Shaping a minibinder for ribosomal protein uS8

A leucine sits in a loop of the small ribosomal subunit protein uS8, just after an alanine and a glycine, offering a greasy foothold on a surface otherwise rich in charged residues. This protein is our target, and the binder is a helical miniprotein of 90 residues. Every structure and binding effect here is computed, not measured.

Target: MSMQDPIADMLTRIRNGQAANKVAVTMPSSKLKVAIANVLKEEGYIEDFKIEGDTKPVLELELKYFQGKAVVESIQRISRPGLRIYKRKDELPKVMAGLGIAVISTSKGVMTDRAARQAGLGGEIICYVA

Starting binder: MSEEEVSEHLAELEEEYRAEFKELKEEFGKEEAKERLFERIMRRLLERFPELKEDDELFDKIIELMKRLMGRLYGMPPEKVERIARRLRQ

Computed backbone of the complex, before any changes:
Amino acid sequence: MSMQDPIADMLTRIRNGQAANKVAVTMPSSKLKVAIANVLKEEGYIEDFKIEGDTKPVLELELKYFQGKAVVESIQRISRPGLRIYKRKDELPKVMAGLGIAVISTSKGVMTDRAARQAGLGGEIICYVA
Amino acid sequence: MSEEEVSEHLAELEEEYRAEFKELKEEFGKEEAKERLFERIMRRLLERFPELKEDDELFDKIIELMKRLMGRLYGMPPEKVERIARRLRQ
Repeated sequence: MSMQDPIADMLTRIRNGQAANKVAVTMPSSKLKVAIANVLKEEGYIEDFKIEGDTKPVLELELKYFQGKAVVESIQRISRPGLRIYKRKDELPKVMAGLGIAVISTSKGVMTDRAARQAGLGGEIICYVA
Repeated sequence: MSEEEVSEHLAELEEEYRAEFKELKEEFGKEEAKERLFERIMRRLLERFPELKEDDELFDKIIELMKRLMGRLYGMPPEKVERIARRLRQ
């Protein structure tokens, strides 16, 4: 089967890795995946990430657990190749009344809904994380 | 309804609390910084939402929320969250 949505694959690997209590998950690296990983790390949803290799770089995400429970409770792909979802700065969604995040791809980079709102930017809604 | 208002309040202040934690960690070390930060958050919540002192059901819901949030962002043990929150409620 061909990979139609590499970001959906990334999120599924995170979800499945946590369900199996894995220390880390790996995937082919891309700039967009790295940007998403950075947001997840900064928001406390993963412990760390790293990129290894030159010609076929691999992105490794170190999954985060607290007292035996996965920190990411839900992670949902929103915008898809077949149906992209864009929102203006005043229409950016809140997740769990603001305690979760929406990961937004903006003209200034990938960031949280809060950071995009503060920067006065709209963009493509990549995923919700709570 | 008040649970959602508390959630929005916390989300609006998240960057400020992250900055406060960094300063507290440098001064007091990681473990004490977590407790001091949570005490600040909880005192501000009780001042802003005084119904938390009298509505046990709302208070319990907020404590479960705080356990989840403090654990995710700062690694704070849930038993400490509950102990500190109930002490400050008095």

Each mutant is built on the current lead, initially the starting binder, and compared with it. Substitutions always belong to the binder and carry forward only when a mutant takes the lead.

Arg68Asn with Glu79Tyr is a predicted regression from the current lead. The substitutions remove charges from helices 4 and 5, but neither binder has a reliable placement on the target, so contacts cannot explain the result.

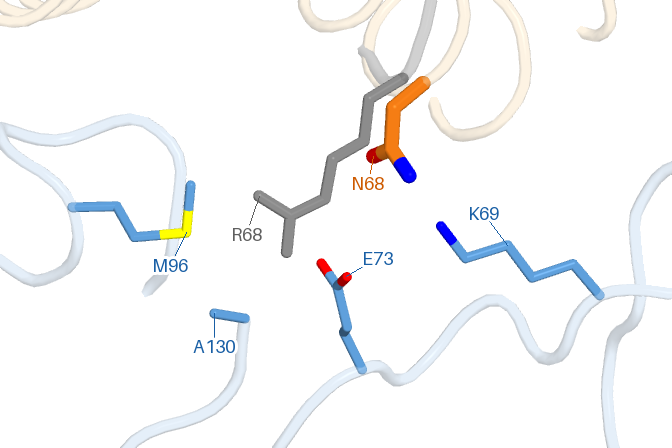
Arg68Asn near target Lys69, Glu73, Met96 and Ala130, with the old side chain gray, the new one orange and target residues blue. Each close-up shows one of several predicted models, with close polar atoms joined by dashes; some don't hold up in repeat predictions, and the text doesn't count them.

Given Ala11His and Leu73Gln, the binder is expected to bind less readily. Both put polar groups in place of nonpolar ones, in helices 1 and 4, and again there is no dependable interface to interpret.

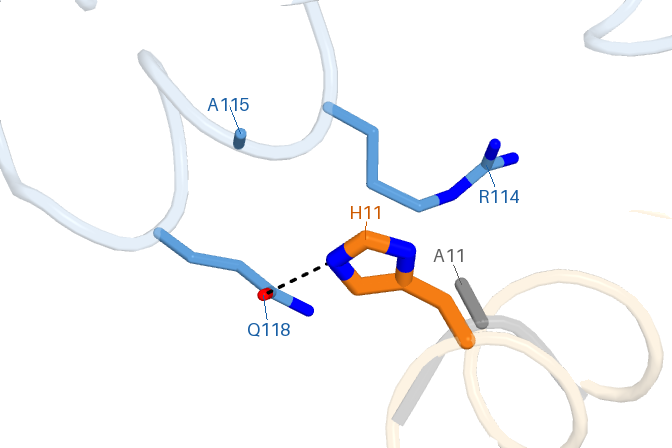
Ala11His near target Arg114, Ala115 and Gln118, with the old binder laid onto the new pose.

Once Glu14Met and Met66Gly are introduced, predicted binding becomes far tighter, and this mutant takes the lead. The binder now adopts a defined pose, yet neither Met14 in helix 1 nor Gly66 in helix 4 holds a steady contact with the target. The benefit may be indirect, perhaps through helix packing, and cannot be assigned to either alone.

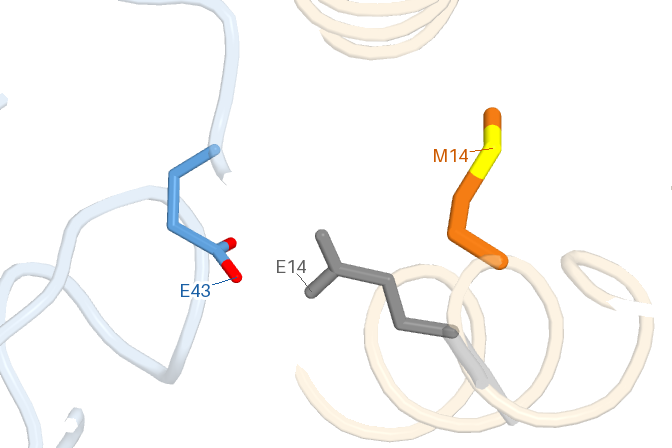
Glu14Met near target Glu43.

With Arg18Gln and Leu69Arg applied, modelled binding is reduced. In helix 1, Arg18 forms a salt bridge with target Glu43 and a hydrogen bond to the backbone of Glu42, whereas glutamine only grazes Glu42. In helix 4, position 69 trades packing against target Leu99, the loop leucine, for a hydrogen bond to the Gly98 backbone. That bond apparently cannot cover the losses.

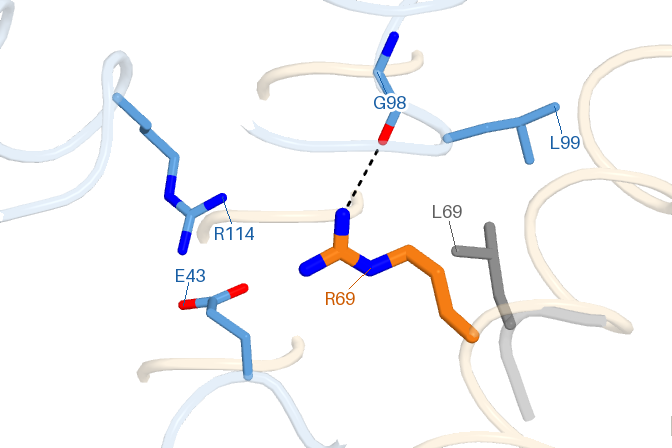
Leu69Arg with target Glu43, Gly98, Leu99 and Arg114.

Arg72Tyr, Gly75Val and Pro78Tyr together are a large predicted regression, leaving no reliable pose. In the lead, Arg72 of helix 4 hydrogen-bonds to the backbones of target Glu43 and Leu99, lies against Gly44, Tyr45 and Val71, and bonds to Lys64 through its own backbone. Tyrosine is unlikely to reproduce that network. Added bulk at binder Gly75, which brushes target Phe66, or Pro78, which rests on Phe66 and Gln67, may also hurt.

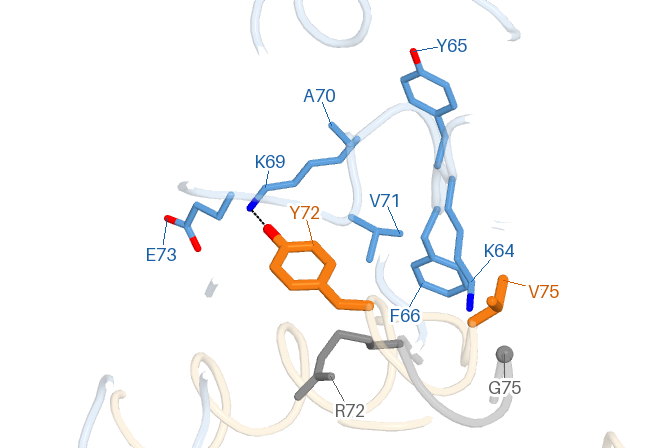
Arg72Tyr and Gly75Val near target Lys64, Phe66, Val71 and Glu73.

Carrying Ser7Ile and Asp56Ser, the binder is predicted to bind more readily and becomes the current lead. Ser7 in helix 1 hardly reaches target Ala97, but isoleucine nestles against both Ala97 and Leu99, a natural match for this nonpolar loop. Position 56 in helix 4 has no lasting target contact either way, so Ile7 is the likelier contributor, though it is not tested alone.

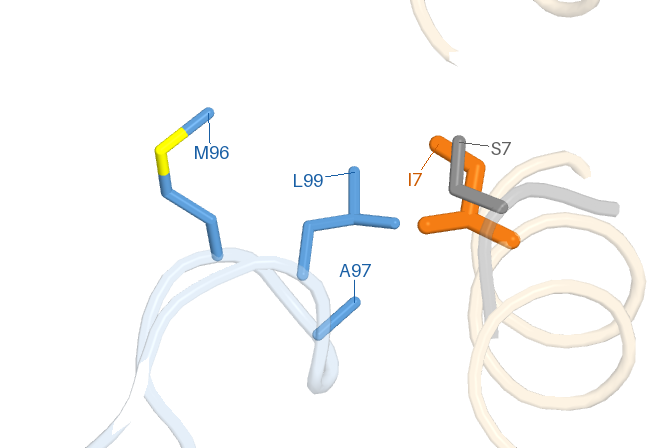
Ser7Ile beside target Met96, Ala97 and Leu99.

Once Glu8Met, Glu12Asp and Pro77Val are in place, computed binding is neither clearly tighter nor weaker, so the lead stands. In helix 1, Met8 keeps the contact with target Ala97 but loses the salt bridge to Lys94, while Asp12 turns a faint contact with target Arg114 into a salt bridge. These may cancel out. Loop position 77 only skims target Phe66 in both.

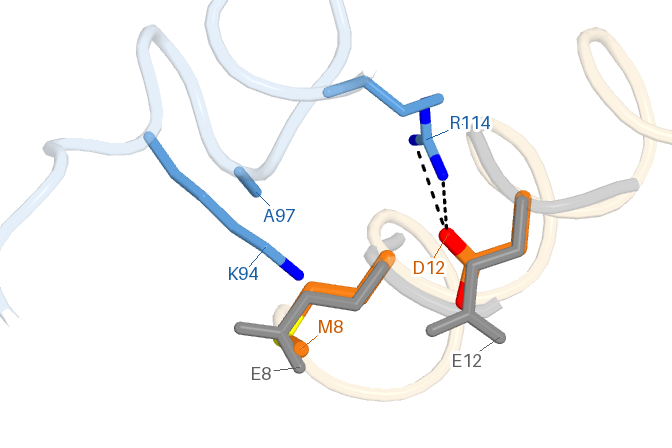
Glu8Met and Glu12Asp with target Lys94, Ala97 and Arg114.

With Leu10Glu, Glu12Asn and Leu65Phe applied, predicted binding is sharply reduced. Phe65 in helix 4 still meets target Leu99, but binder positions 7, 10 and 69 all lose touch with it. Asn12 only brushes target Arg114 and Gln118, and binder Arg18 ends up near the like-charged Arg114. Helix 1 seems to shift, perhaps because a charge at position 10 suits the leucine poorly.

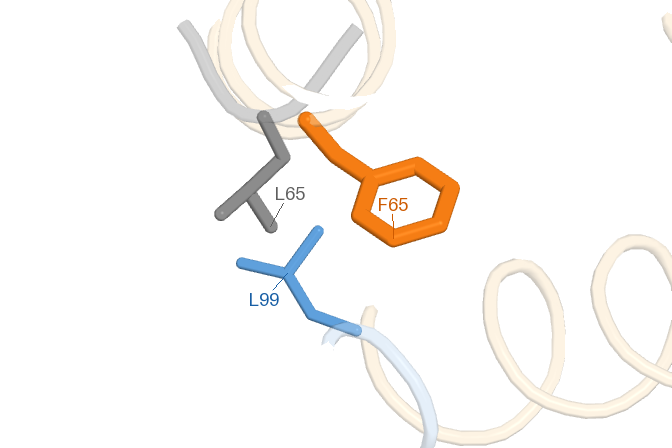
Leu65Phe beside target Leu99.

Leu10Asp, Arg68Glu and Leu73Ile amount to a large computed regression, and the pose becomes uncertain. Binder Arg68 normally forms a salt bridge with target Glu73, which glutamate would probably repel. Leu10 and Leu73 make only light contacts, with target Leu99 and Glu43 respectively, but their replacements may share the blame.

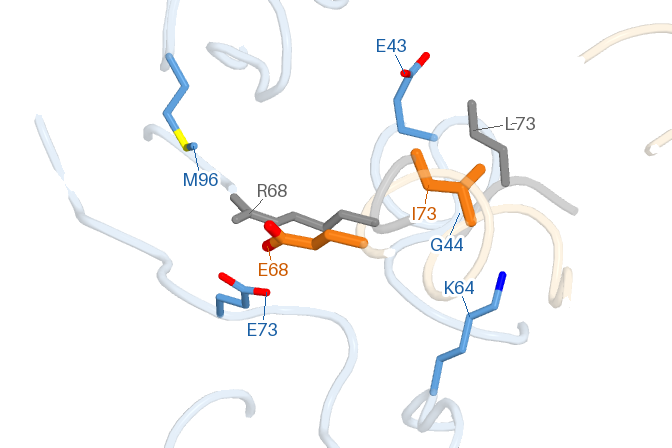
Leu73Ile and Arg68Glu near target Glu43, Lys64 and Glu73, with the mutant laid onto the earlier design's pose.

Given Ala11Phe and Arg18Trp, the binder is expected to bind far less readily. Tryptophan loses the arginine's bonds to target Glu42 and Glu43. Phe11 keeps alanine's contact with target Gly98 and reaches Arg114, but binder Ile7 comes away from Ala97 and Leu99. New contacts elsewhere, including a bridge from binder Glu8 to target Arg114, apparently fail to compensate.

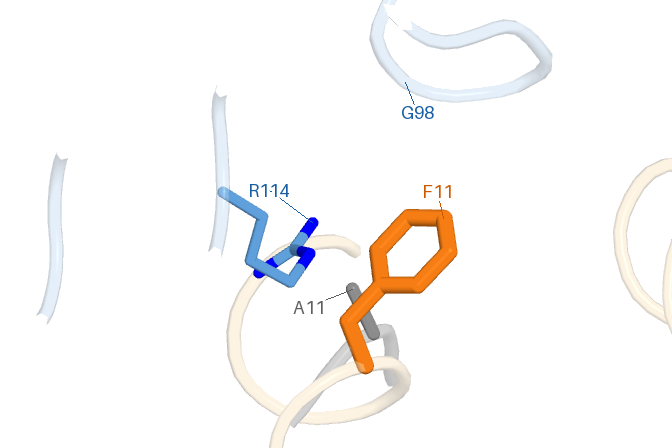
Ala11Phe beside target Gly98 and Arg114, with the old binder laid onto the new pose.

Once Ile7Met, Leu65Tyr and Arg72His are introduced, predicted binding becomes far weaker, with no trustworthy pose. Histidine is probably too short to span Arg72's hydrogen bonds. Ile7 and Leu65 both lean on target Leu99 in the lead, so disturbed packing could matter too.

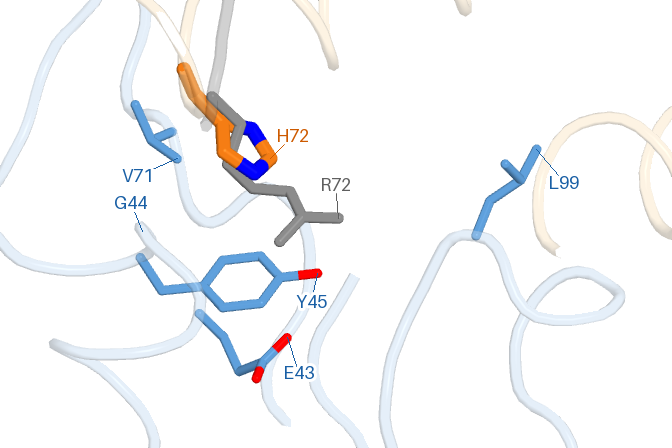
Arg72His among target Glu43, Gly44, Tyr45, Val71 and Leu99.

With Ala11Phe, Glu12Arg and Pro78Ala applied, modelled binding is reduced. Arg12 loses a marginal contact with target Arg114, and Ala78 in helix 5 leaves Phe66 and scarcely reaches Gln67. Phe11 touches target Gly98, Leu99 and Arg114, yet binder Ile7 and Glu8 again lose their packing on that loop. The repeat suggests that a large ring here levers the start of helix 1 away.

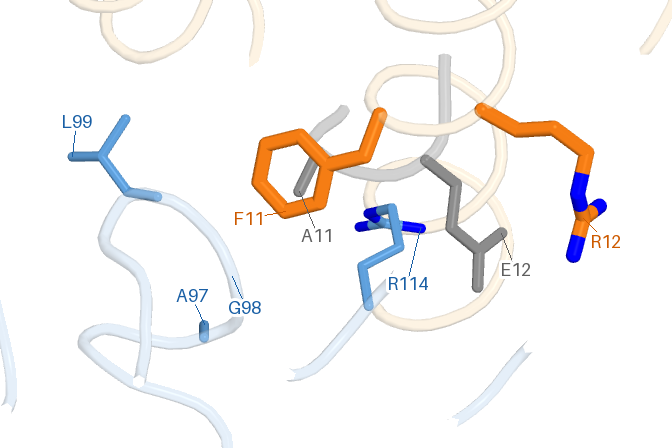
Ala11Phe and Glu12Arg with target Ala97, Gly98, Leu99 and Arg114.

Leu46Met with Ile63Val brings essentially no predicted change from the current lead, which stays. These conservative substitutions in helices 2 and 4 make no persistent target contact before or after.

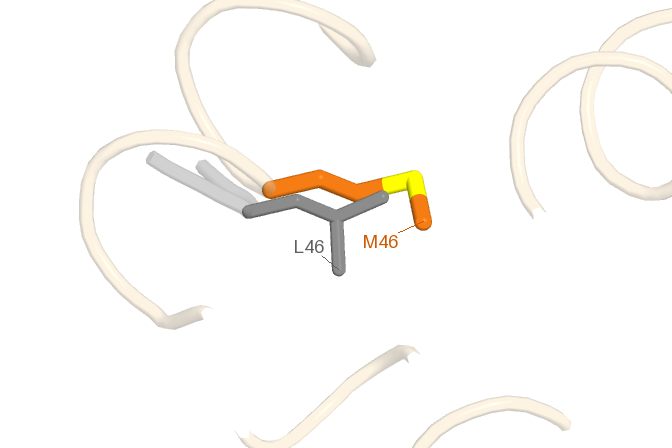
Leu46Met, with no target residue close enough to draw.

Carrying Leu46Met, Ile63Val and Leu69Pro, the binder is predicted to bind more readily, and all three enter the lead. Since the first two are neutral as a pair, proline appears to make the difference. That is surprising, because it usually disrupts helices. Packing against target Leu99 fades at binder position 69 and vanishes at 65, and Pro78 leaves target Phe66. However, binder Arg68 gains a hydrogen bond to the backbone of target Val71, so helix 4 may settle differently. The contacts offer only a partial explanation.

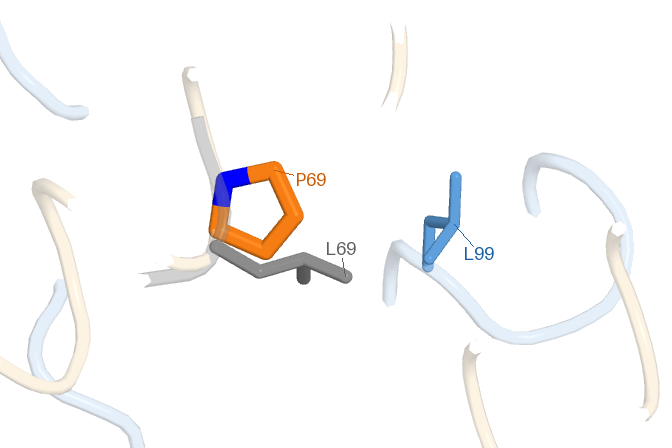
Leu69Pro beside target Leu99.

Once Arg68Tyr and Arg72Asn are introduced, computed binding becomes far weaker and the binder has no dependable placement. The two arginines tie helix 4 to target Glu73 and the backbones of Glu43, Val71 and Leu99. Neither replacement offers their positive charge or their array of hydrogen-bond donors, a likely reason for the drop.

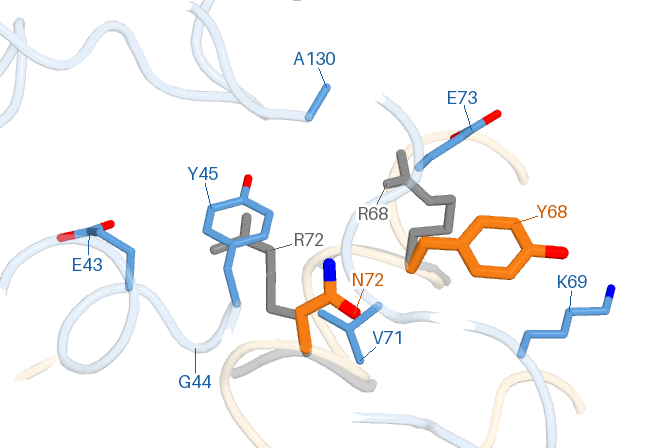
Arg72Asn and Arg68Tyr near target Glu43, Tyr45, Val71 and Glu73.

With Glu8Leu, Glu15Asp and Gly75Leu applied, predicted binding is greatly reduced, again without a clear pose. Leu8 cannot form the bridge to target Lys94, although the Met8 mutant tolerates that loss. The shorter Asp15 in helix 1 may miss glutamate's contact with target Arg114, and leucine may strain the binder's glycine loop beside target Phe66. The causes cannot be separated.

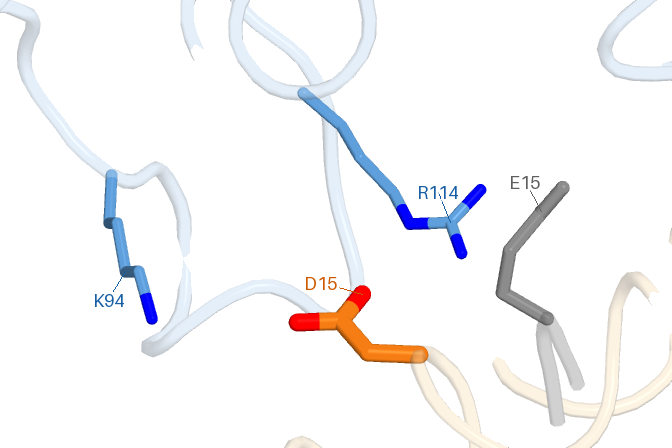
Glu15Asp with target Lys94 and Arg114.

Glu15Gln with Arg68Lys gives about the same predicted binding as the current lead and is not kept. Gln15 stays against target Arg114 and replaces a like-charge encounter with Glu43 by a hydrogen bond. Lys68 preserves the salt bridge to target Glu73 but loses the packing there and the bond to Val71. Gain and loss plausibly balance.

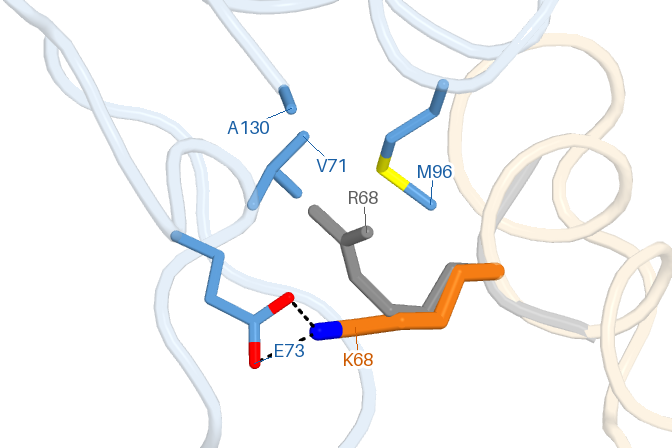
Arg68Lys near target Val71, Glu73, Met96 and Ala130.

Given Ile7Ser, Met14Glu and Ser56Asp, all returns to starting residues, the binder is expected to bind far less readily. Ser7 hydrogen-bonds to the backbone of target Ala97 but gives up isoleucine's packing on Ala97 and Leu99. Glu14 loses methionine's glancing contact with Leu99, and position 56 still has no steady partner. Binder Ala11 also leaves Leu99, while Arg68 loses its bond to target Val71. New backbone bonds and restored Leu65 packing seem a poor exchange.

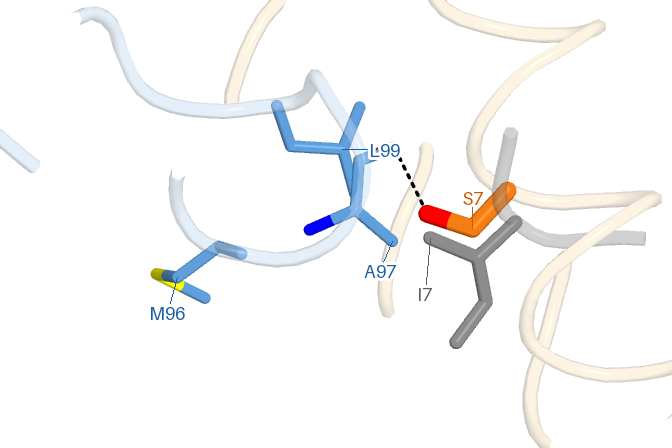
Ile7Ser beside target Met96, Ala97 and Leu99.

The best design overall combines Ser7Ile, Glu14Met, Leu46Met, Asp56Ser, Ile63Val, Met66Gly and Leu69Pro. It has a confidently modelled interface and is predicted to bind far better than the start.

Final binder: MSEEEVIEHLAELMEEYRAEFKELKEEFGKEEAKERLFERIMRRLMERFPELKEDSELFDKIVELGKRPMGRLYGMPPEKVERIARRLRQ

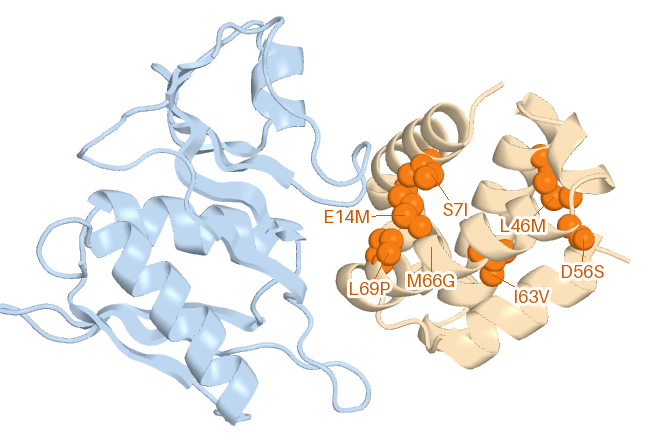
The final complex, with the target pale blue, the binder pale orange and side chains that differ from the start as orange spheres.

Against uS8, the predictions favor nonpolar cover for the target loop from Ala97 to Leu99, supplied by isoleucine at binder position 7, leucine at 10 and a small alanine at 11. They also favor positive side chains nearby: Arg72 for its backbone hydrogen bonds and fit against target Tyr45, Arg18 for target Glu42 and Glu43, and arginine, or perhaps lysine, at 68 for target Glu73. Around this core, binder Glu8 pairs with target Lys94, Glu15 rests on Arg114, and Pro78 and Glu79 meet Gln67. Pro69 and the pair of Met14 and Gly66 look worth keeping despite little direct contact.

The features to avoid, each seen only alongside other substitutions, are an acid at position 10 or 68, a bulky ring at 11, a larger residue in place of Gly75, and the loss of Pro78, Arg18 or, above all, Arg72.